Student: The target is an ester cyclase from Rhabdothermincola.

Target sequence: MPDPQLRRRREAVIEALLEIERTGDLDRLPEVFPHPRYELIGNNRVYDGVEVCTRYLKERRNAFPDYGAELIALYHADDAVIAEAWVTGTHRGRIEGFEPTGKGFRFRAAAFFLFDGDTLTCFRNYFDHATIARQLA

Starting minibinder: GKLSKLIREILKEFRKVKSSFQKLLNLYVKEIKAAGENAEEKLVEFFAVGGSIDYEFTLAEEYLEILLKEVEKEEKEGGEDEN

Structure prediction before any mutation:
Amino acid sequence: MPDPQLRRRREAVIEALLEIERTGDLDRLPEVFPHPRYELIGNNRVYDGVEVCTRYLKERRNAFPDYGAELIALYHADDAVIAEAWVTGTHRGRIEGFEPTGKGFRFRAAAFFLFDGDTLTCFRNYFDHATIARQLA
Amino acid sequence: GKLSKLIREILKEFRKVKSSFQKLLNLYVKEIKAAGENAEEKLVEFFAVGGSIDYEFTLAEEYLEILLKEVEKEEKEGGEDEN
């Protein structure tokens, strides 16, 4: 179990990352996530590296400008912070080739933020993609 | 240079194919909705398959763009040009 100071530093990194994603200030992504890696387990997507992850985040923000998370619980492990959350948004732009539907989504996710010390090394997110697809259909 | 010019040509055709595929995706979504019967189940299945194909196109395009940047850098540093 990491000490309280390390836990707070890790939480601060996650908060900074989420703010960068929310505001679209993506040039700053490497400041909080030096080698970004996003693993989306629910639909088997992997984005690795600054350019690829930045493109993904731009497209996600364009598709879901109100993309957000409502924290349910936060857990600390030796090398991870796990956030259980509701993820919400409205489909207002093209994503994965599909035109927007105007419909909203709300789904449960378990997000693993993997750390080496206080350095974020991977975002790994578990969710049920079929739930999202039904809400947006 | 010769290599970067070829990569640019490949990207141009790749983007045309990707655009045509996206048109197919959205036409088929409309057809599934218009048919009505089992539309939700069919859309869920099609979002999975169609979205996966678009994801692969998007990654390939991105890595071609990365390759182009690297080849252009090497051409400038090596002084290599067309011919």
């Amino acid at each position: 179990m990491p000490d309280p100071q390390l836990r707070r530093r890790r939480e601060a990194v996650i908060e900074a990352l989420l703010e960068i994603e929310r505001t679209g200030d993506l040039d700053r992504l490497p400041e909080v996530f030096p080698h970004p890696r996003y693993e989306l387990i629910g639909n088997n997507r992997v984005y690795d590296g600054v350019e690829v992850c930045t493109r993904y985040l731009k497209e996600r923000r364009n598709a879901f400008p109100d993309y957000g998370a409502e924290l349910i619980a936060l857990y600390h492990a030796d090398d991870a912070v796990i956030a259980e959350a509701w993820v919400t948004g409205t489909h207002r732009g093209r994503i994965e080739g599909f035109e927007p539907t105007g419909k909203g989504f709300r789904f449960r996710a378990a997000a693993f933020f993997l750390f080496d010390g206080d350095t974020l090394t991977c975002f790994r997110n578990y969710f049920d993609h079929a739930t999202i697809a039904r809400q947006l259909a | 240079g010769k290599l970067s010019k070829l990569i640019r040509e490949i990207l141009k055709e790749f983007r045309k194919v990707k655009s045509s595929f996206q048109k197919l995706l959205n036409l088929y979504v409309k057809e599934i909705k218009a048919a009505g019967e089992n539309a939700e189940e069919k859309l869920v299945e099609f979002f999975a398959v169609g979205g996966s194909i678009d994801y692969e196109f998007t990654l390939a395009e991105e890595y071609l763009e990365i390759l182009l940047k690297e080849v252009e850098k090497e051409e400038k540093e090596g002084g290599e040009d067309e011919n």

All structures and outcomes here are computed predictions about the interface, not measurements.

The first step puts arginine in place of the binder's Lys33, leucine in place of Phe46 and glutamate in place of Leu59. How does it compare with the start?

Tutor: It outperforms the start in predicted affinity and becomes the running best. Leu46 still rests against the target's Phe98, and the binder's Phe47 gains contact with target Leu136. Yet Arg33 sits near a like charge, target Lys103, and the new glutamate only grazes target Val46, so the contacts don't readily explain the gain.

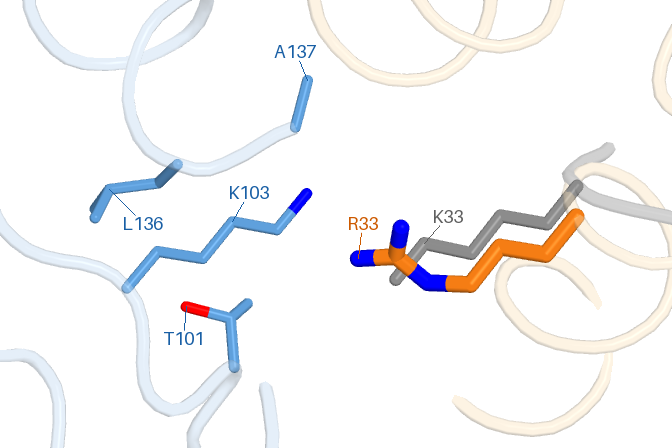
Arginine in place of Lys33 near target Lys103 and Ala137, with the old side chain gray, the new one orange and target residues blue. The close-ups each come from a single predicted structure, whose polar contacts are dashed; only those that persist from model to model count as bonds in the text.

Student: Characterise the effect of isoleucine in place of Glu40, tyrosine in place of Phe47 and glutamine in place of Glu65.

Tutor: Unfavourable: predicted binding suffers. Position 47 loses the target's Leu136, and position 65 trades its salt bridge to target Arg55 for a hydrogen bond. Position 40 remains marginal. No single mutation can be blamed.

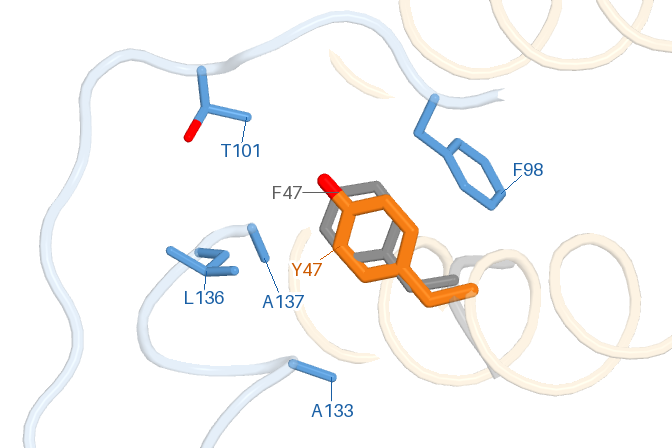
Tyrosine in place of Phe47, with target Phe98, Ala133, Leu136 and Ala137.

Student: How do valine in place of Phe47 and tryptophan in place of Ser52 alter the interaction?

Tutor: The modelled interaction is greatly diminished. The smaller valine no longer reaches the target's Leu136 and Ala137. Tryptophan lies against target Asn44 and Arg45 but gives up serine's hydrogen bond to Arg45. Either loss could matter.

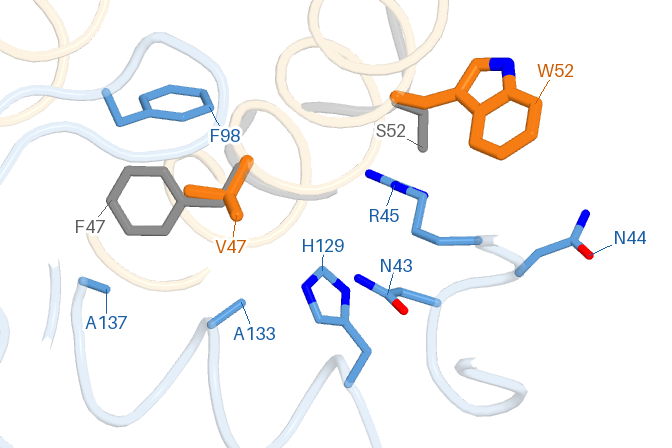
Valine in place of Phe47 and tryptophan in place of Ser52, with target Asn44, Arg45, Phe98 and Ala133.

Student: Is tyrosine in place of Asp54, with isoleucine in place of Glu62, predicted to be an improvement?

Tutor: No, a step backward. Asp54 hydrogen-bonds to the backbone of Gly97 in a target loop, whereas tyrosine merely leans on that loop. Ile62 still touches target Arg55 but cannot form glutamate's salt bridge.

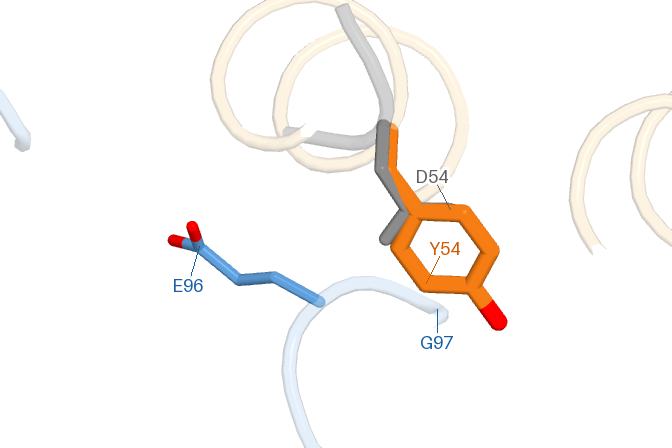
Tyrosine in place of Asp54, with target Glu96 and Gly97.

Student: How does arginine in place of Phe47, with valine in place of Glu62, compare with the running best?

Tutor: It is predicted to outperform it, and both mutations are carried forward. Arg47 keeps contact with the target's Phe98 and Ala133, plausibly through its long hydrocarbon stem, though it loses Leu136 and Ala137. Val62 gives up the salt bridge but nestles against Glu51, Val52 and Arg55 on a target helix. That broader fit may help, but neither mutation is tested alone.

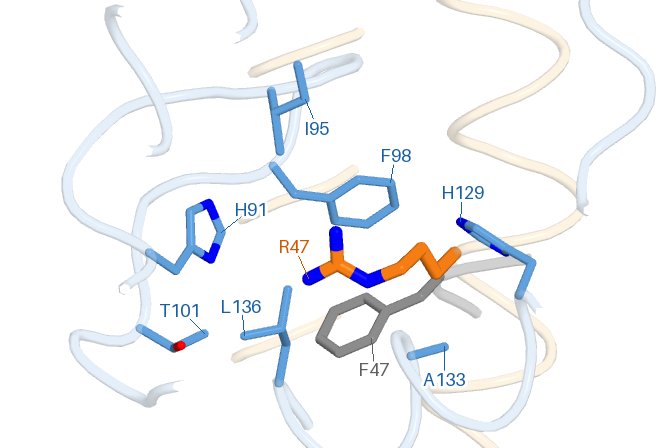
Arginine in place of Phe47, with target Ile95, Phe98, His129 and Ala133.

Student: What is the effect of methionine in place of the binder's Glu59?

Tutor: Favourable: predicted binding improves, making this the running best. Glutamate only skims the target's Val46, Tyr47 and Val52, while methionine settles against Tyr47 and Val52. A flexible, nonpolar side chain probably suits this hydrophobic patch better than a charge does. The gain comes even though the binder's Glu65 loses its salt bridge to target Arg55.

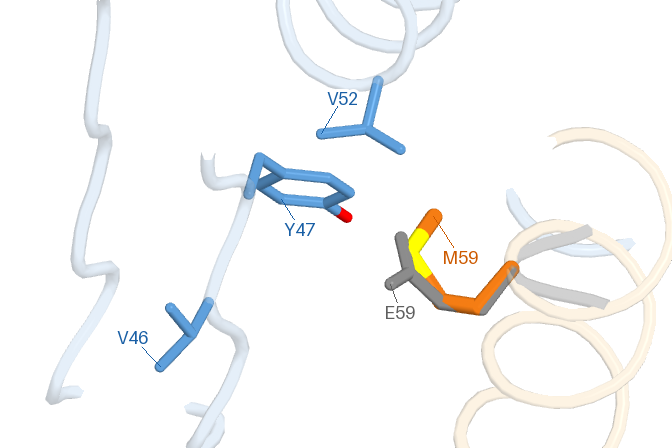
Methionine in place of the binder's Glu59, with target Val46, Tyr47 and Val52.

Student: State how leucine in place of Ala48 alters the interaction.

Tutor: It leaves the predicted interaction about the same and is not kept. Alanine has no steady contact, while leucine reaches the target's His129, Ala130 and Ala133. However, the binder's Ser52 loses its hydrogen bond to target Arg45, so gains and losses may cancel.

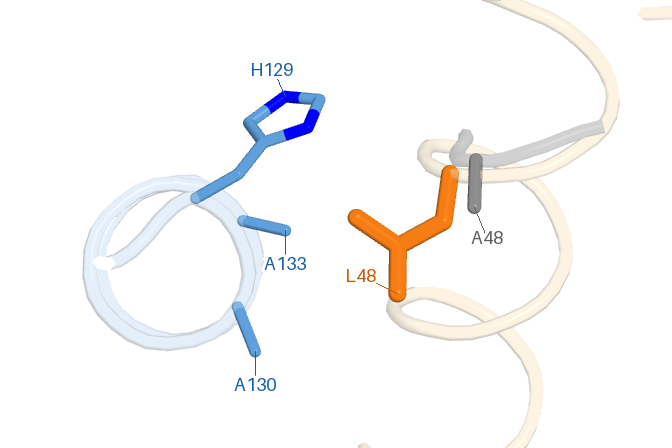
Leucine in place of Ala48, with target His129, Ala130 and Ala133.

Student: Is tyrosine in place of Asp54, on its own, an improvement?

Tutor: No, a large predicted setback. Tyrosine still touches the target's Glu96 and Gly97, but the hydrogen bond to the Gly97 backbone disappears. The binder's Asn26 also loses its backbone bonds to target Gly97 and Glu99. A small carboxylate can accept a bond from a backbone amide, and a bulky ring seems a poor substitute here.

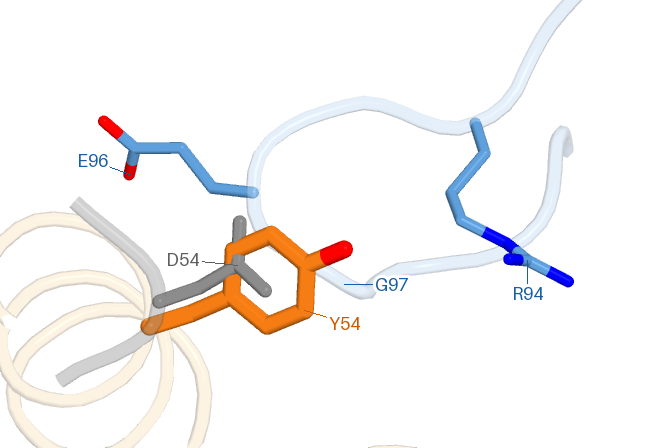
Tyrosine in place of Asp54, with target Arg94, Glu96 and Gly97.

Student: How does a variant with lysine in place of Arg8, tyrosine in place of Asp54 and asparagine in place of Gly78 compare?

Tutor: It falls far short of the running best in predicted affinity. Positions 8 and 78 have no steady target contact before or after, so the likely cause is again Tyr54 and the missing bond to target Gly97.

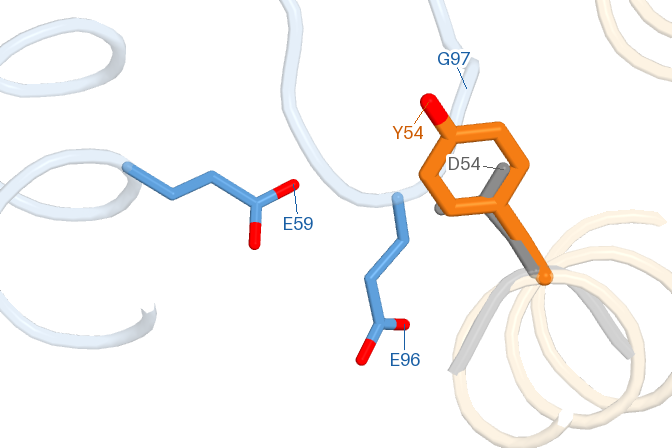
Tyrosine in place of Asp54, with the target's Glu59, Glu96 and Gly97.

Student: Characterise phenylalanine in place of Val29, valine in place of Arg47 and arginine in place of Gly51.

Tutor: Strongly unfavourable: predicted binding suffers badly. Gly51's backbone hydrogen bond to target Arg45 is lost, as is the bond from neighbouring Ser52. Arg51 forms a salt bridge with target Glu96 but brings positive charge beside Arg45. Val47 loses target Ala133, and Phe29's added reach to target Thr101 and Ala137 doesn't rescue the combination.

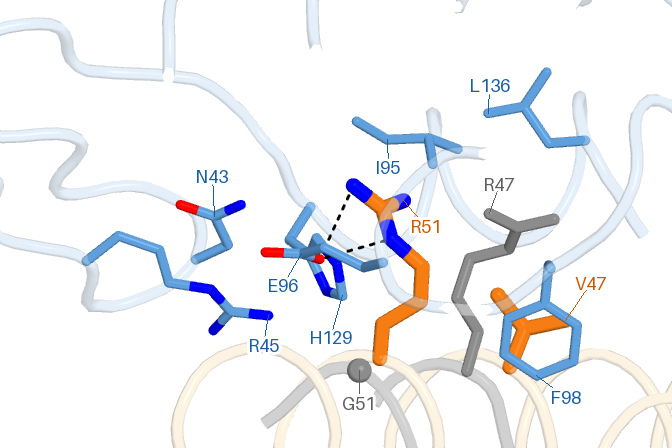
Arginine in place of Gly51 and valine in place of Arg47, with target Arg45, Glu96 and Phe98.

Student: How do valine in place of Leu46, histidine in place of Arg47 and isoleucine in place of Tyr55 alter the interaction?

Tutor: The computed interaction is sharply diminished. Binder positions 46 and 47 keep their partners. Position 55 loses its hydrogen bond to the target's Val46 backbone and its contact with target Tyr47. The binder's Gly51 and Met59 also lose their links to that strand, which points to Ile55 without isolating it.

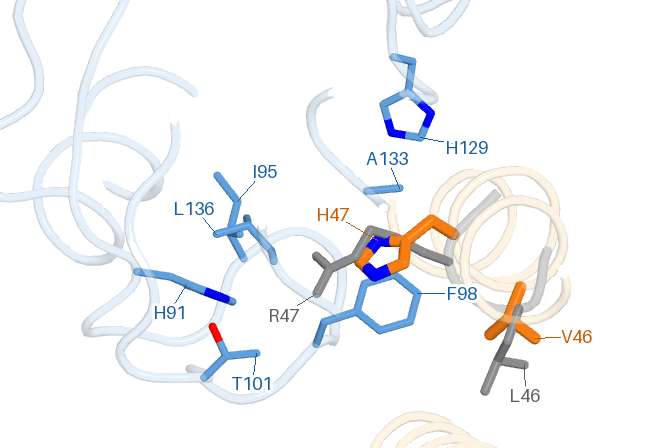
Histidine in place of Arg47 and valine in place of Leu46, with target Phe98, Ala133 and Leu136.

Student: Are methionine in place of Arg47, aspartate in place of Ser52 and tyrosine in place of Asp54 an improvement?

Tutor: No, predicted binding is far weaker. Met47 adds contact with target Ala137, and Asp52 turns a hydrogen bond to target Arg45 into a salt bridge. Both look attractive, but they accompany Tyr54, which is costly alone and again lacks the bond to target Gly97.

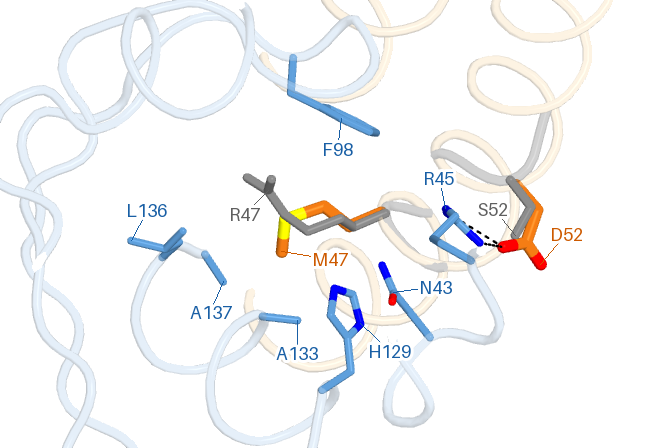
Methionine in place of Arg47 and aspartate in place of Ser52, with target Arg45, Phe98 and Ala137.

Student: How does isoleucine in place of Glu61 compare with the running best?

Tutor: It falls far short in the prediction. Glu61 forms a salt bridge with target Arg55, while isoleucine finds no steady partner, and the binder's Thr58 loses Arg55 too. Salt bridges appear from the binder's Glu65 to Arg55 and from its Lys69 to target Glu51, yet they don't compensate. The placement of the charge seems to matter.

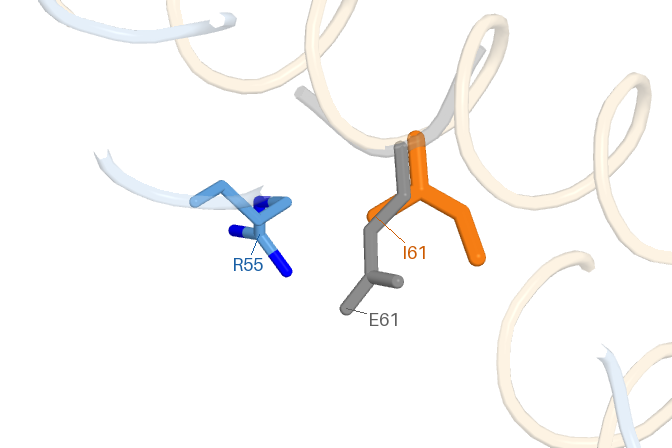
Isoleucine in place of Glu61, with target Arg55.

Student: What is the effect of tyrosine in place of Asp54 with histidine in place of Tyr63?

Tutor: Unfavourable: modelled binding suffers. The hydrogen bond to target Gly97 goes again, and His63 only brushes target Val52, where Tyr63 sits snugly. The contacts don't explain why the drop is smaller than with Tyr54 alone.

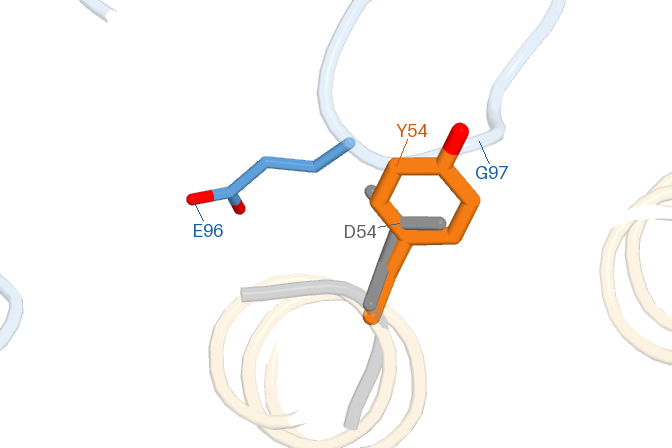
Tyrosine in place of Asp54, beside target Glu96 and Gly97.

Student: State how histidine in place of Tyr63 alone alters the interaction.

Tutor: It leaves the predicted interaction essentially unaltered, and the running best stands. Contact with target Val52 fades at little apparent cost, which suggests that Tyr54 drives the previous step's loss.

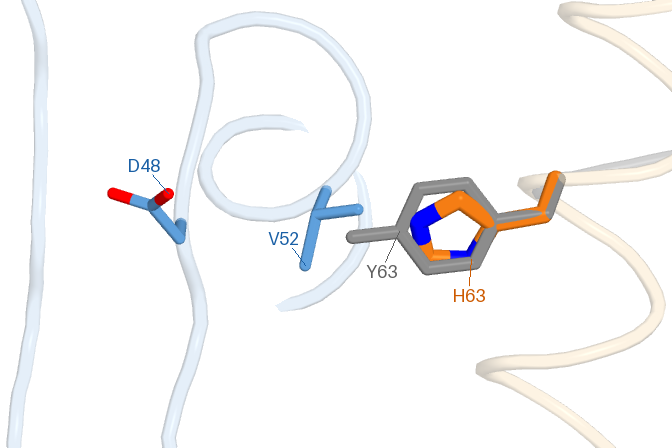
Histidine in place of Tyr63, with target Asp48 and Val52.

Student: Is lysine in place of Leu27 predicted to be an improvement?

Tutor: No, roughly equal, so Leu27 stays. Neither side chain at this position on the binder's first helix makes steady contact with the target.

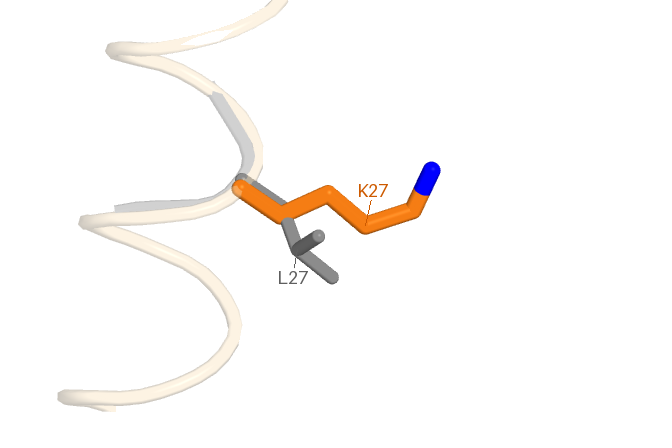
Lysine in place of Leu27, with no target residue close enough to draw.

Student: How does alanine in place of Val62, with asparagine in place of Tyr63, compare?

Tutor: It falls short of the running best in predicted affinity. Alanine loses the target's Glu51 and scarcely reaches Val52 and Arg55, while Asn63 has no steady contact. Since position 63 tolerates histidine, shrinking Val62 is a reasonable suspect, though asparagine may contribute.

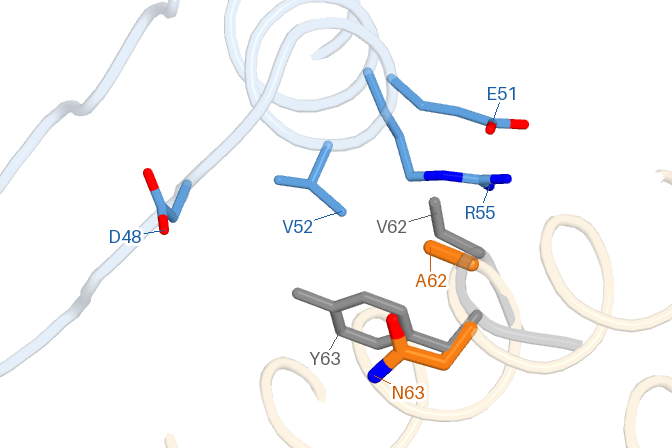
Alanine in place of Val62 and asparagine in place of Tyr63, with target Glu51, Val52 and Arg55.

Student: Characterise phenylalanine in place of Leu46, leucine in place of Asp54 and histidine in place of Tyr63.

Tutor: Very unfavourable: expected binding drops steeply. Position 46 keeps the target's Phe98, and His63, looser against target Val52, is neutral alone. Leucine is close to aspartate in size but cannot hydrogen-bond to target Gly97, and the binder's Asn26 loses its bonds to that loop. This suggests position 54 needs polarity as well as compactness.

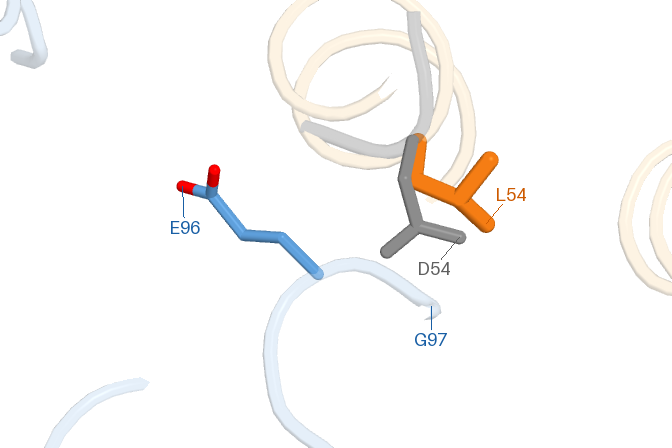
Leucine in place of Asp54, with target Glu96 and Gly97.

Student: How do threonine in place of Asn26, tryptophan in place of Leu46 and leucine in place of Glu61 alter the interaction?

Tutor: The predicted interaction is greatly diminished. Thr26 lacks asparagine's bonds to the backbone of target Gly97 and Glu99, and Leu61 loses the salt bridge to target Arg55. Trp46 still meets target Phe98, but the binder's Asp54 loses its bond to Gly97. Several causes are plausible.

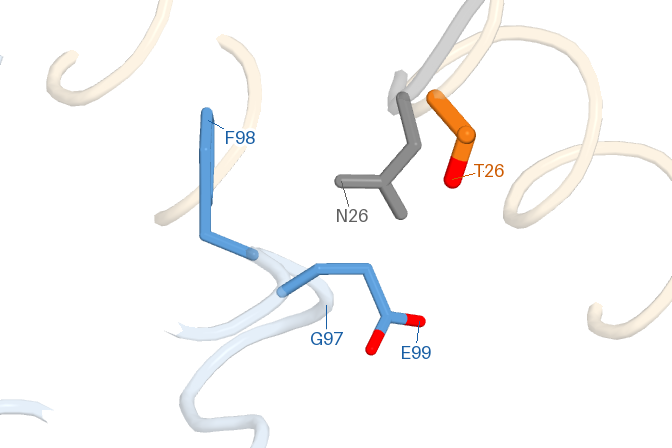
Threonine in place of Asn26, with target Gly97, Phe98 and Glu99.

Student: Which design is best overall?

Tutor: The one from the sixth step, carrying Arg33, Leu46, Arg47, Met59 and Val62. It is predicted to bind far better than the start, with a confidently modelled interface.

Final sequence: GKLSKLIREILKEFRKVKSSFQKLLNLYVKEIRAAGENAEEKLVELRAVGGSIDYEFTMAEVYLEILLKEVEKEEKEGGEDEN

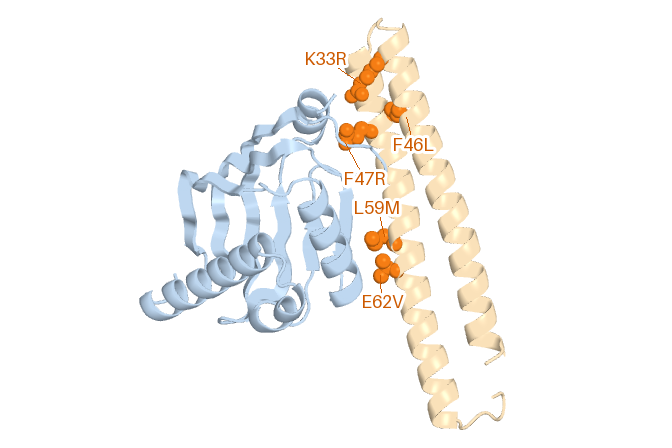
The final complex, with the target pale blue, the binder pale orange and side chains that differ from the start as orange spheres.

Student: What does this target want from a binder?

Tutor: The predictions most clearly favor aspartate at binder position 54 for the target's Gly97 backbone, glutamate at 61 for its Arg55, and methionine over glutamate at 59 for its Tyr47 and Val52. Single mutations support each.

Combined mutations give weaker support to the binder's Gly51, Ser52 and Tyr55 along the target strand around Arg45, Asn26 against the target's Gly97 loop, and Val62 against the target helix. Around target Phe98, the best design places Leu46 and the long Arg47, while both variants with a short valine at 47 fare much worse.

The predictions argue against trading the hydrogen bond at 54 or the salt bridge at 61 for hydrophobic bulk and, more tentatively, against a large positive residue at 51. They favor keeping those polar anchors and fitting nonpolar side chains around target Val52, since extra contact alone does not ensure a gain.